# Designing a minibinder for a type I restriction-modification specificity protein

Our target is a protein from Geobacteraceae that contains a type I restriction-modification DNA specificity domain, and the sequence here may be just one domain of it. The site is mainly a long helix near its C-terminus, where a stripe of leucines and other nonpolar residues runs between charged and polar side chains.

The target sequence: MLRNTPTIEMGQAVTSSNSWKGAGYAMTIKIVRIQDCADVRPGFSAKSAIVNDPEGTLQVIAAQHITKGEPYRYIEEHSLLISPPKFYEKYLVIAGDILFMSRGINNYAVLVESVPNPAIAPLTFFIIRPKENVLSGYLAWCLNQEMMKAKLNEIRAGAGTPMIPSSSFREISIPLPPLATQKRIAELGRLQMLEKQLLQQLTDATDQLHKAIGKILLSNSIHHKE

We start from this 93-residue minibinder: MSKRDKNDKNEKKFKKIKKKLKKAGDDKDDLEDVIEDFGDFMEDLYFQIYKIKIEMIKKFFDDEEGEKIIKKLKKRYKRFMKDFRKIIRKIKK

Backbone model:
């Protein structure tokens, strides 16, 4: 009997027996493909390494500007300007977009909170623009969940530099709950990311505190031996 | 101040105290000052994390269960902070 309870990714709403007990409600979740809820575009292809041009007018949001587990917010230190290539409009990045790291084995989504206008993203990213019924905070959260990591591992290709094929990525099924639920999940995800940042800062501070304590303890030990 | 702006302020303060540690070398008085500064900085981080957890619980649990969880968390936080401050004082002296 229990083994007949399905876990389904078939584009239909599925009511799970492990619904959110803490929320006091059972969530009915519609299942859709990524291509049905967002526009997915590749980033632009540069012929050579992107080098800052003091005369440039087009901002590039590069991989070194992005941190896994943090939304992206432009800061002056990220200035990286180029002369606009032909048809650069295809690669425009705006607030509310999601940048997805499609290259390598560590694939993750970053919500764009702010960028200069105009700004573009390179080929290392998919530029994901949610459709009207989809909150970008929810979609970014969903793309970073462990079940998504498993799906990405299944479709990753290439022996040298692995990458996520765009066509396979678009066909991945995801849950798409009502907007009210999406909003609650997006806010919880934002708070979870902020908490992890604070915990990392706390870890770093703890390491430095222990370093200082160690110096005092060794100094006291050396002094006493005299 | 937004939570993002608070994070930037934390990074600047951390870098400042880290420089102070480097300059202290093996000087006991300077190291004790650095320990106090990191203790204060960490206390503020613990408080920020505590506030985030309260906010998460309120957004996810808006009923009597949420209130019970918050009450337990507050009690544990207060006890931990009391012990943390005591430890920092002992290390300095």
């Amino acid at each position: 009997m229990l083994r007949n309870t399905p876990t389904i990714e078939m584009g239909q709403a599925v009511t799970s027996s492990n619904s959110w007990k803490g929320a006091g409600y059972a969530m009915t979740i519609k299942i859709v493909r990524i291509q049905d809820c967002a526009d997915v575009r590749p980033g632009f292809s540069a012929k050579s390494a992107i080098v800052n041009d003091p005369e440039g007018t087009l901002q590039v949001i590069a991989a070194q500007h992005i941190t896994k587990g943090e939304p992206y917010r432009y800061i002056e230190e990220h200035s990286l300007l180029i002369s606009p290539p032909k048809f650069y409009e295809k690669y425009l990045v705006i607030a509310g977009d999601i940048l997805f790291m499609s290259r390598g084995i560590n694939n993750y989504a970053v919500l764009v909170e702010s960028v200069p206008n105009p700004a573009i993203a390179p080929l290392t990213f998919f530029i994901i623009r949610p459709k009207e019924n989809v909150l970008s905070g929810y979609l970014a959260w969903c793309l970073n969940q462990e079940m998504m990591k498993a799906k990405l591992n299944e479709i990753r290709a290439g022996a040298g530099t692995p990458m996520i094929p765009s066509s396979s990525f678009r066909e991945i099924s995801i849950p798409l709950p009502p907007l009210a639920t999406q909003k609650r999940i997006a806010e919880l995800g934002r708070l979870q990311m902020l908490e992890k940042q604070l915990l990392q800062q706390l870890t770093d501070a703890t390491d430095q505190l222990h370093k200082a304590i160690g110096k005092i303890l060794l100094s006291n030990s050396i002094h006493h031996k005299e | 101040m937004s939570k993002r702006d608070k994070n930037d302020k934390n990074e600047k303060k951390f870098k400042k105290i880290k420089k102070k540690l480097k300059k202290a070398g093996d000087d006991k008085d300077d190291l004790e000052d650095v320990i106090e500064d990191f203790g204060d900085f960490m206390e503020d981080l613990y408080f920020q994390i505590y506030k985030i957890k309260i906010e998460m619980i309120k957004k996810f649990f808006d009923d009597e269960e949420g209130e019970k969880i918050i009450k337990k968390l507050k009690k544990r936080y207060k006890r931990f902070m009391k012990d943390f401050r005591k430890i920092i004082r002992k290390i300095k002296k």

The binder has three helices. Helix 2 lies along the target's stripe, from L188 to I216. Helix 1 runs alongside, meeting target residues such as Q201 and Q208, while helix 3 reaches the target's L209 and I213.

All the structures and outcomes we discuss come from computer prediction, and none has been tested at the bench. Each design makes replacements in the binder and is compared with the baseline, the best design up to that point.

## E11->D

We begin with E11->D, which leaves predicted binding about the same. In helix 1, the glutamate hydrogen-bonds to the target's Q201, and so does the aspartate. The shorter side chain apparently still reaches its partner. We keep the starting design as the baseline.

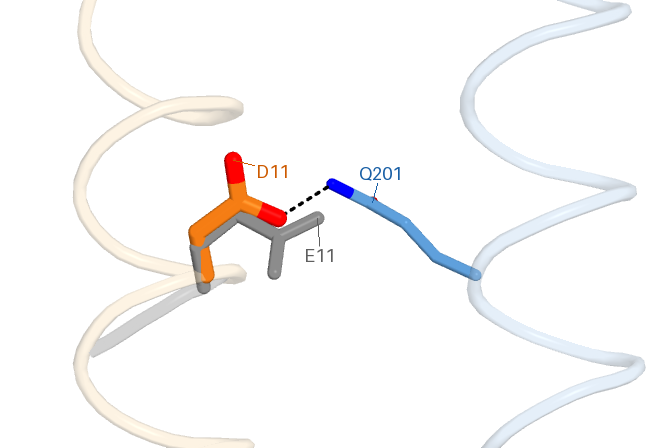
E11->D beside target Q201, with the old side chain in gray, the new one in orange and the target in blue. These views use one predicted model apiece and draw its polar contacts as dashes; a bond that most other predictions lack is treated as absent in the text.

## Y46->H

Y46->H, in helix 2, performs on a par with the baseline in silico. Tyrosine rests against the target's L202, and histidine does likewise, which suggests that a smaller, more polar ring is enough for this contact. Y46 stays.

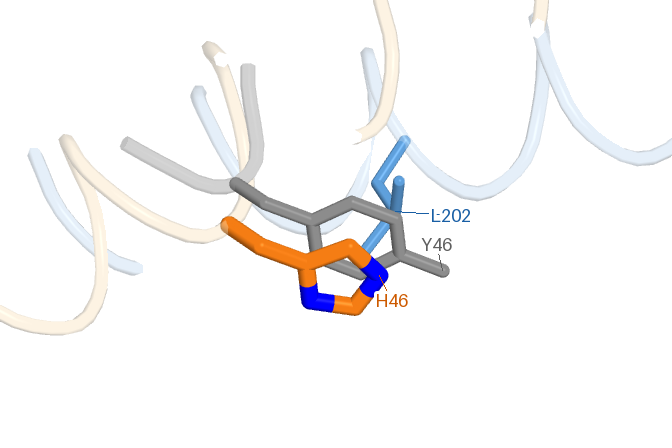
Y46->H with target L202.

## N10->M

N10->M is predicted to destabilize the complex severely. The asparagine, in helix 1, hydrogen-bonds to the target's Q201. Methionine is longer and nonpolar, a poor substitute in an amide-to-amide pairing, so the lost bond or the extra length may be responsible. This design cannot be placed reliably on the target, leaving no new contacts to inspect. We retain N10.

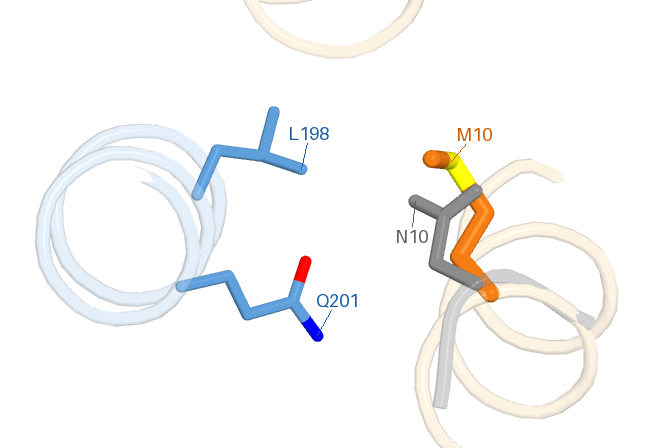
N10->M with target L198 and Q201.

## L45->V and E55->P

Together, L45->V and E55->P underperform badly in silico. Both lie in helix 2, where L45 contacts the target's Q201 and L202, and E55 lies against its L191. With the replacements, no dependable bound arrangement emerges.

Valine has less reach than leucine. Proline lacks the backbone NH that a helix needs and could kink this one. Either might do the damage, and we adopt neither.

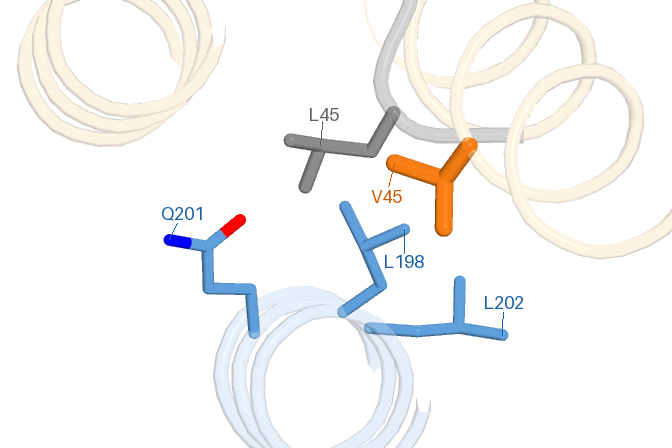
L45->V with target L198, Q201 and L202.

## Q48->I and K53->E

The design combining Q48->I and K53->E is predicted to bind far more weakly. In the baseline's helix 2, Q48 leans on the target's L198, and K53 forms a salt bridge with its E195. The new binder's position is too uncertain to read contacts from.

Charge reversal would turn that salt bridge into a repulsion, a plausible cause, but the branched isoleucine might also fit poorly. Both replacements are dropped.

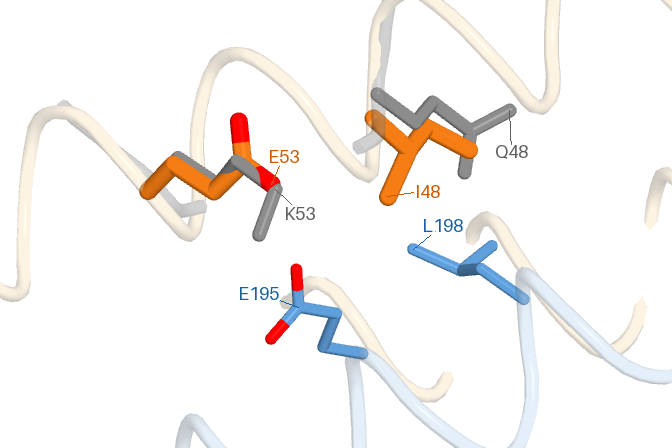
K53->E and Q48->I, laid onto the earlier design's pose, with target E195 and L198.

## Y46->L and F61->L

Pairing Y46->L with F61->L makes little difference to the computed stability. Leucine takes over the contact with the target's L202, so an aromatic ring seems unnecessary. Position 61, in a loop, has no consistent target contact before or after. Nearby, the binder's K59 leaves target L191 and forms a salt bridge with E187, but also approaches the positive R190. The baseline stands.

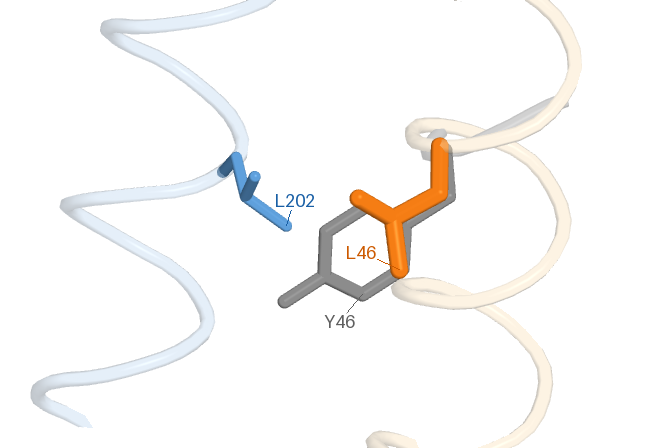
Y46->L with target L202.

## F14->L

With F14->L, we expect neither help nor harm. This helix 1 phenylalanine covers the target's D204, A205 and Q208, whereas leucine covers Q201, D204 and A205. The binder's K18 and K59 gain salt bridges to target D204 and E187, respectively, while its L21 loses target K211. These shifts may simply balance out, and F14 remains.

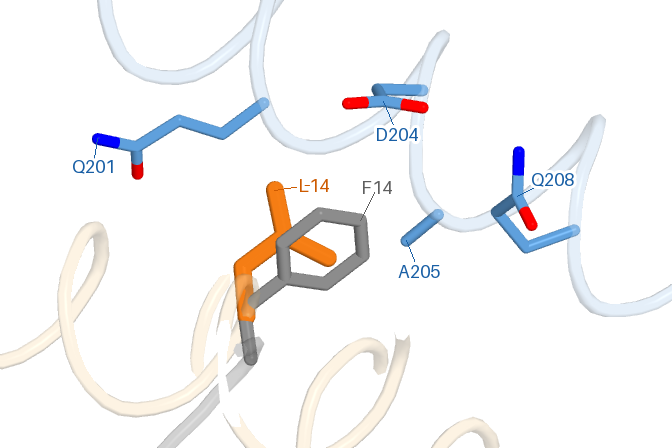
F14->L with target Q201, D204, A205 and Q208.

## M56->H

M56->H is expected to hurt binding. From helix 2, the flexible methionine spreads across the target's L188, L191, Q192 and E195, while histidine touches only L191. A rigid, polar ring probably suits this leucine-rich patch less well than a nonpolar chain does. We stay with methionine.

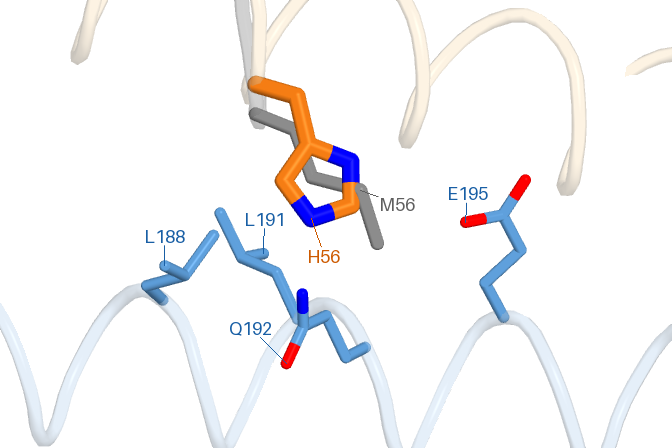
M56->H with target L188, L191, Q192 and E195.

## I35->A

I35->A is predicted to destabilize the complex. The isoleucine, in helix 2, nestles among the target's L209, A212 and I213, and alanine makes no lasting target contact. Helix 1 also suffers: N10 loses its hydrogen bond to target Q201, F14 loses Q208, and L21 loses K211. The binder's K28 picks up target I216, apparently too little to compensate. I35 seems to be a hydrophobic anchor, and we keep it.

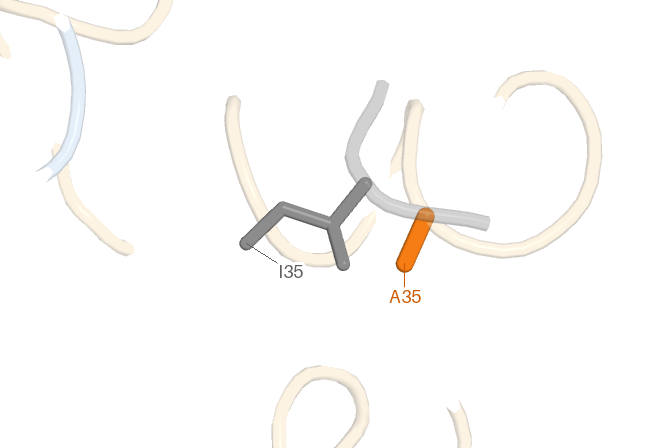
I35->A, with the old binder laid onto the new pose and no target residue near enough to draw.

## I88->F

In helix 3, I88->F underperforms by a wide margin in silico. Isoleucine meets the target's L209, but with phenylalanine there is no trustworthy picture of the complex. Both side chains are hydrophobic, so shape is the likelier problem: the ring may crowd the interface or the binder's own core. I88 is retained.

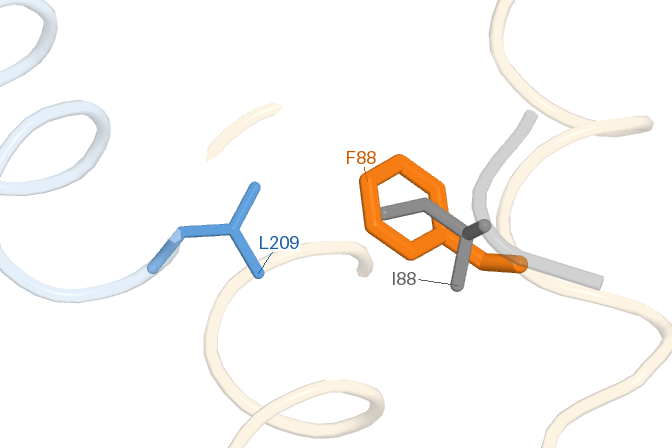
I88->F with target L209.

## F60->I

F60->I is predicted to bind more tightly. At the end of helix 2, phenylalanine touches the target's W20 and L188, while isoleucine keeps only L188. The binder's M56 loses target Q192, and its K59 gains the salt bridge to E187.

That bridge also appears in designs that bring no benefit, so the contacts do not readily explain the gain. Perhaps the compact side chain sits more comfortably against L188. This design becomes the baseline.

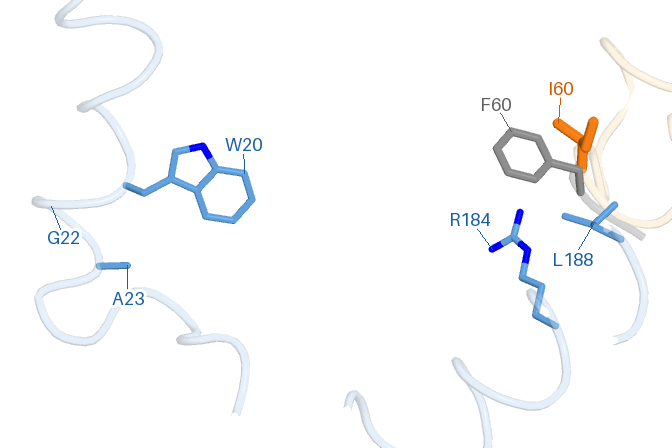
F60->I with target W20, G22, A23, R184 and L188.

## R4->E and M56->L

Adding R4->E and M56->L leaves the predicted affinity essentially level. In helix 1, R4 sits near the target's positive R73 and R190. Glutamate keeps the R73 contact and forms a salt bridge with R190, but comes near the target's negative E113. The binder's D5 also pairs with R73. At position 56, leucine touches target L191, just as methionine does in this baseline.

The new charge pairs bring no net benefit, though effects at the two positions could be cancelling. Neither replacement goes forward.

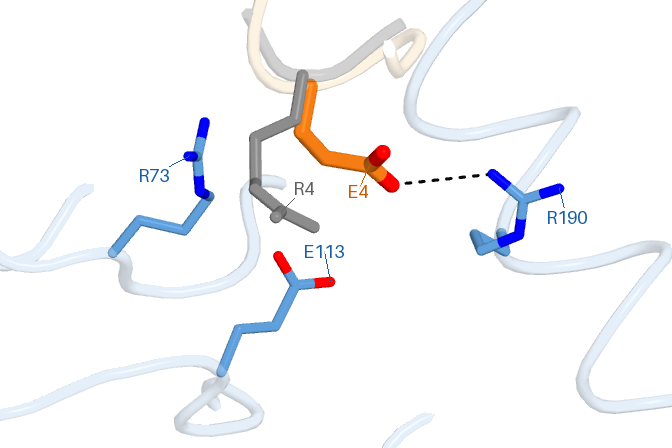
R4->E with target R73, E113 and R190.

## K59->I

K59->I is predicted to stabilize the complex. The lysine, in helix 2, lies against the target's E187 and L191 and forms the salt bridge with E187. Isoleucine gives up that bridge, settles against R184, E187 and L188, and hydrogen-bonds to R184 through its backbone. The binder's M56 also regains target Q192.

Charged residues have nonpolar stems, and covering those along with L188 may be worth more than an exposed ion pair. The baseline now carries both I59 and I60.

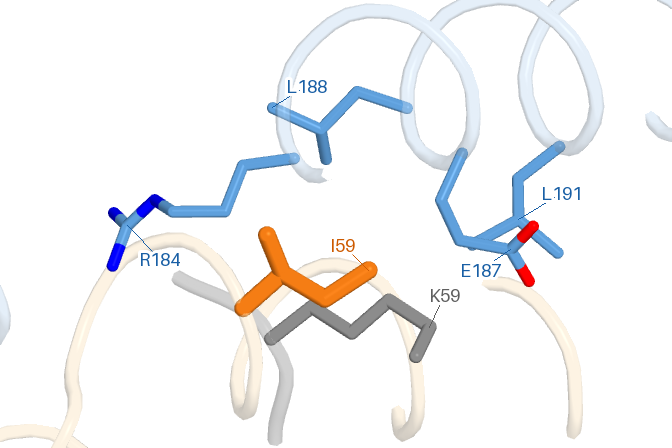
K59->I with target R184, E187, L188 and L191.

## F38->N and I52->V

The combination of F38->N and I52->V, both in helix 2, outperforms the baseline in silico. F38 rests on the target's Q208 and L209. Asparagine preserves those contacts and adds hydrogen bonds to Q208 and the backbone of A205. Valine at 52 touches the same target residues as isoleucine: L191, L194 and E195.

Elsewhere, the binder's L21 gains target K211 and its I49 gains L202, while K18 loses Q208 and I35 loses I213. The new hydrogen bonds are an appealing explanation, but we cannot separate the two replacements. Both join the baseline.

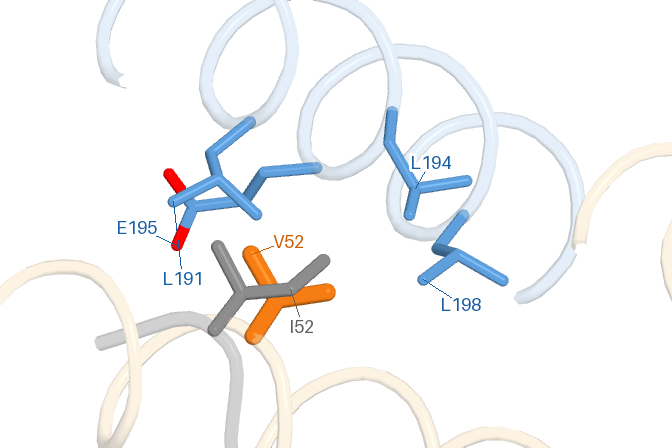
I52->V with target L191, L194, E195 and L198.

## Y46->W

Y46->W has no appreciable effect on predicted binding. Tryptophan, like tyrosine, contacts the target's L202, and its larger ring finds no further partner. With histidine and leucine also tolerated, this position looks permissive. We leave the tyrosine in place.

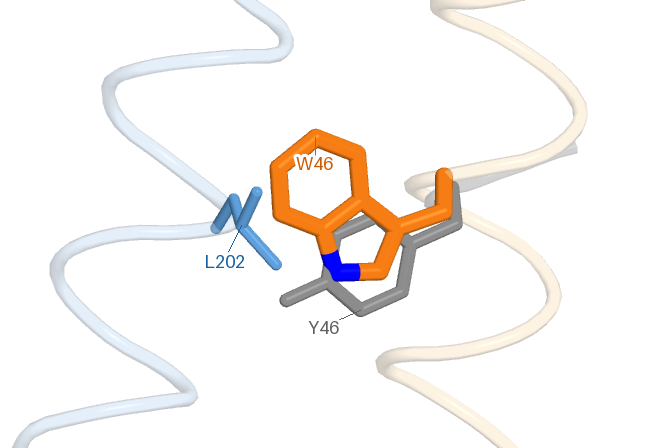
Y46->W with target L202.

## F14->E

F14->E roughly matches the baseline in silico. Glutamate gives up the phenylalanine's contacts with the target's D204, A205 and Q208 and puts a negative charge near D204. The binder's N38 loses its hydrogen bond to Q208, while its K18 regains contact with that residue. From these contacts we might expect a penalty, and they do not explain its absence. The baseline keeps F14.

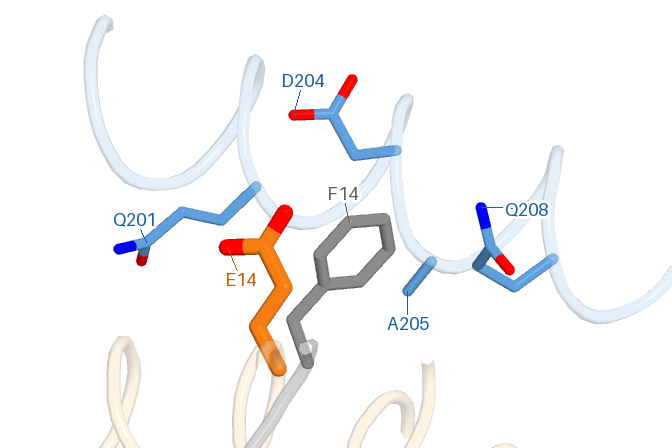
F14->E with target Q201, D204, A205 and Q208.

## R4->K and L45->E

With R4->K and L45->E, the binder is predicted to bind more weakly. Lysine maintains the arginine's contact with the target's R73. Glutamate at 45 keeps target Q201 but loses L202, as does the binder's I49. Farther away, the binder's L21 loses target K211, and G25 loses a backbone hydrogen bond to K215.

Placing a charge beside the leucine stripe is the likelier cause, although it is not tested alone. We take neither replacement.

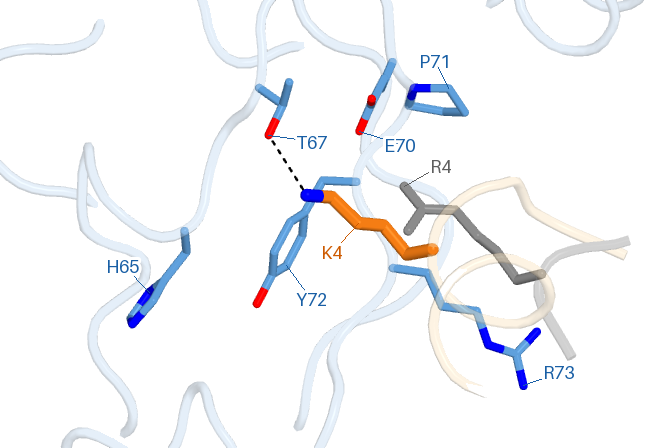
R4->K, with the old binder laid onto the new pose, and target H65, T67, E70, P71, Y72 and R73.

## The resulting design

The best design overall carries F38->N, I52->V, K59->I and F60->I. It greatly outperforms the starting design in silico, and its interface is predicted with confidence.

Its sequence: MSKRDKNDKNEKKFKKIKKKLKKAGDDKDDLEDVIEDNGDFMEDLYFQIYKVKIEMIKIIFDDEEGEKIIKKLKKRYKRFMKDFRKIIRKIKK

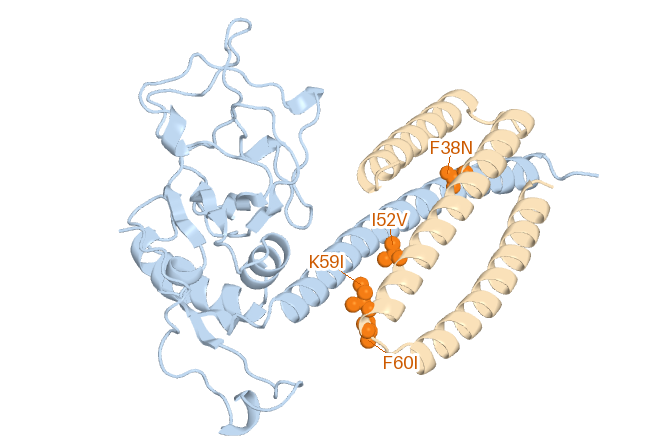
The whole final complex, with the target in pale blue, the binder in pale orange and side chains that differ from the start as orange spheres.

## What this target wants

The predictions favor a long binder helix that follows the target's stripe with aliphatic side chains. I35 covers target L209 and A212, supported by I88 from helix 3. L45 lies on target L202, along with M42 and I49, which are never varied here. At the target's L188 and L191, the preference is for methionine or perhaps leucine at binder position 56, and isoleucine at 59 and 60.

The favored polar residues have specific partners: binder N10 with target Q201, K53 with E195, and N38 with Q208 and the A205 backbone. The evidence for K53 comes from a paired replacement, and N38 shares its gain with V52. Binder positions 14 and 46 accept varied side chains, and 11 accepts either acid.

The predictions argue against alanine at 35, phenylalanine at 88, methionine at 10 and histidine at 56. More tentatively, they discourage shortening or charging L45, reversing the charge of K53, and putting proline within helix 2. Extra salt bridges at the edge bring no clear reward, so the better bet is well-fitted nonpolar packing along the stripe, with hydrogen bonds at its polar border.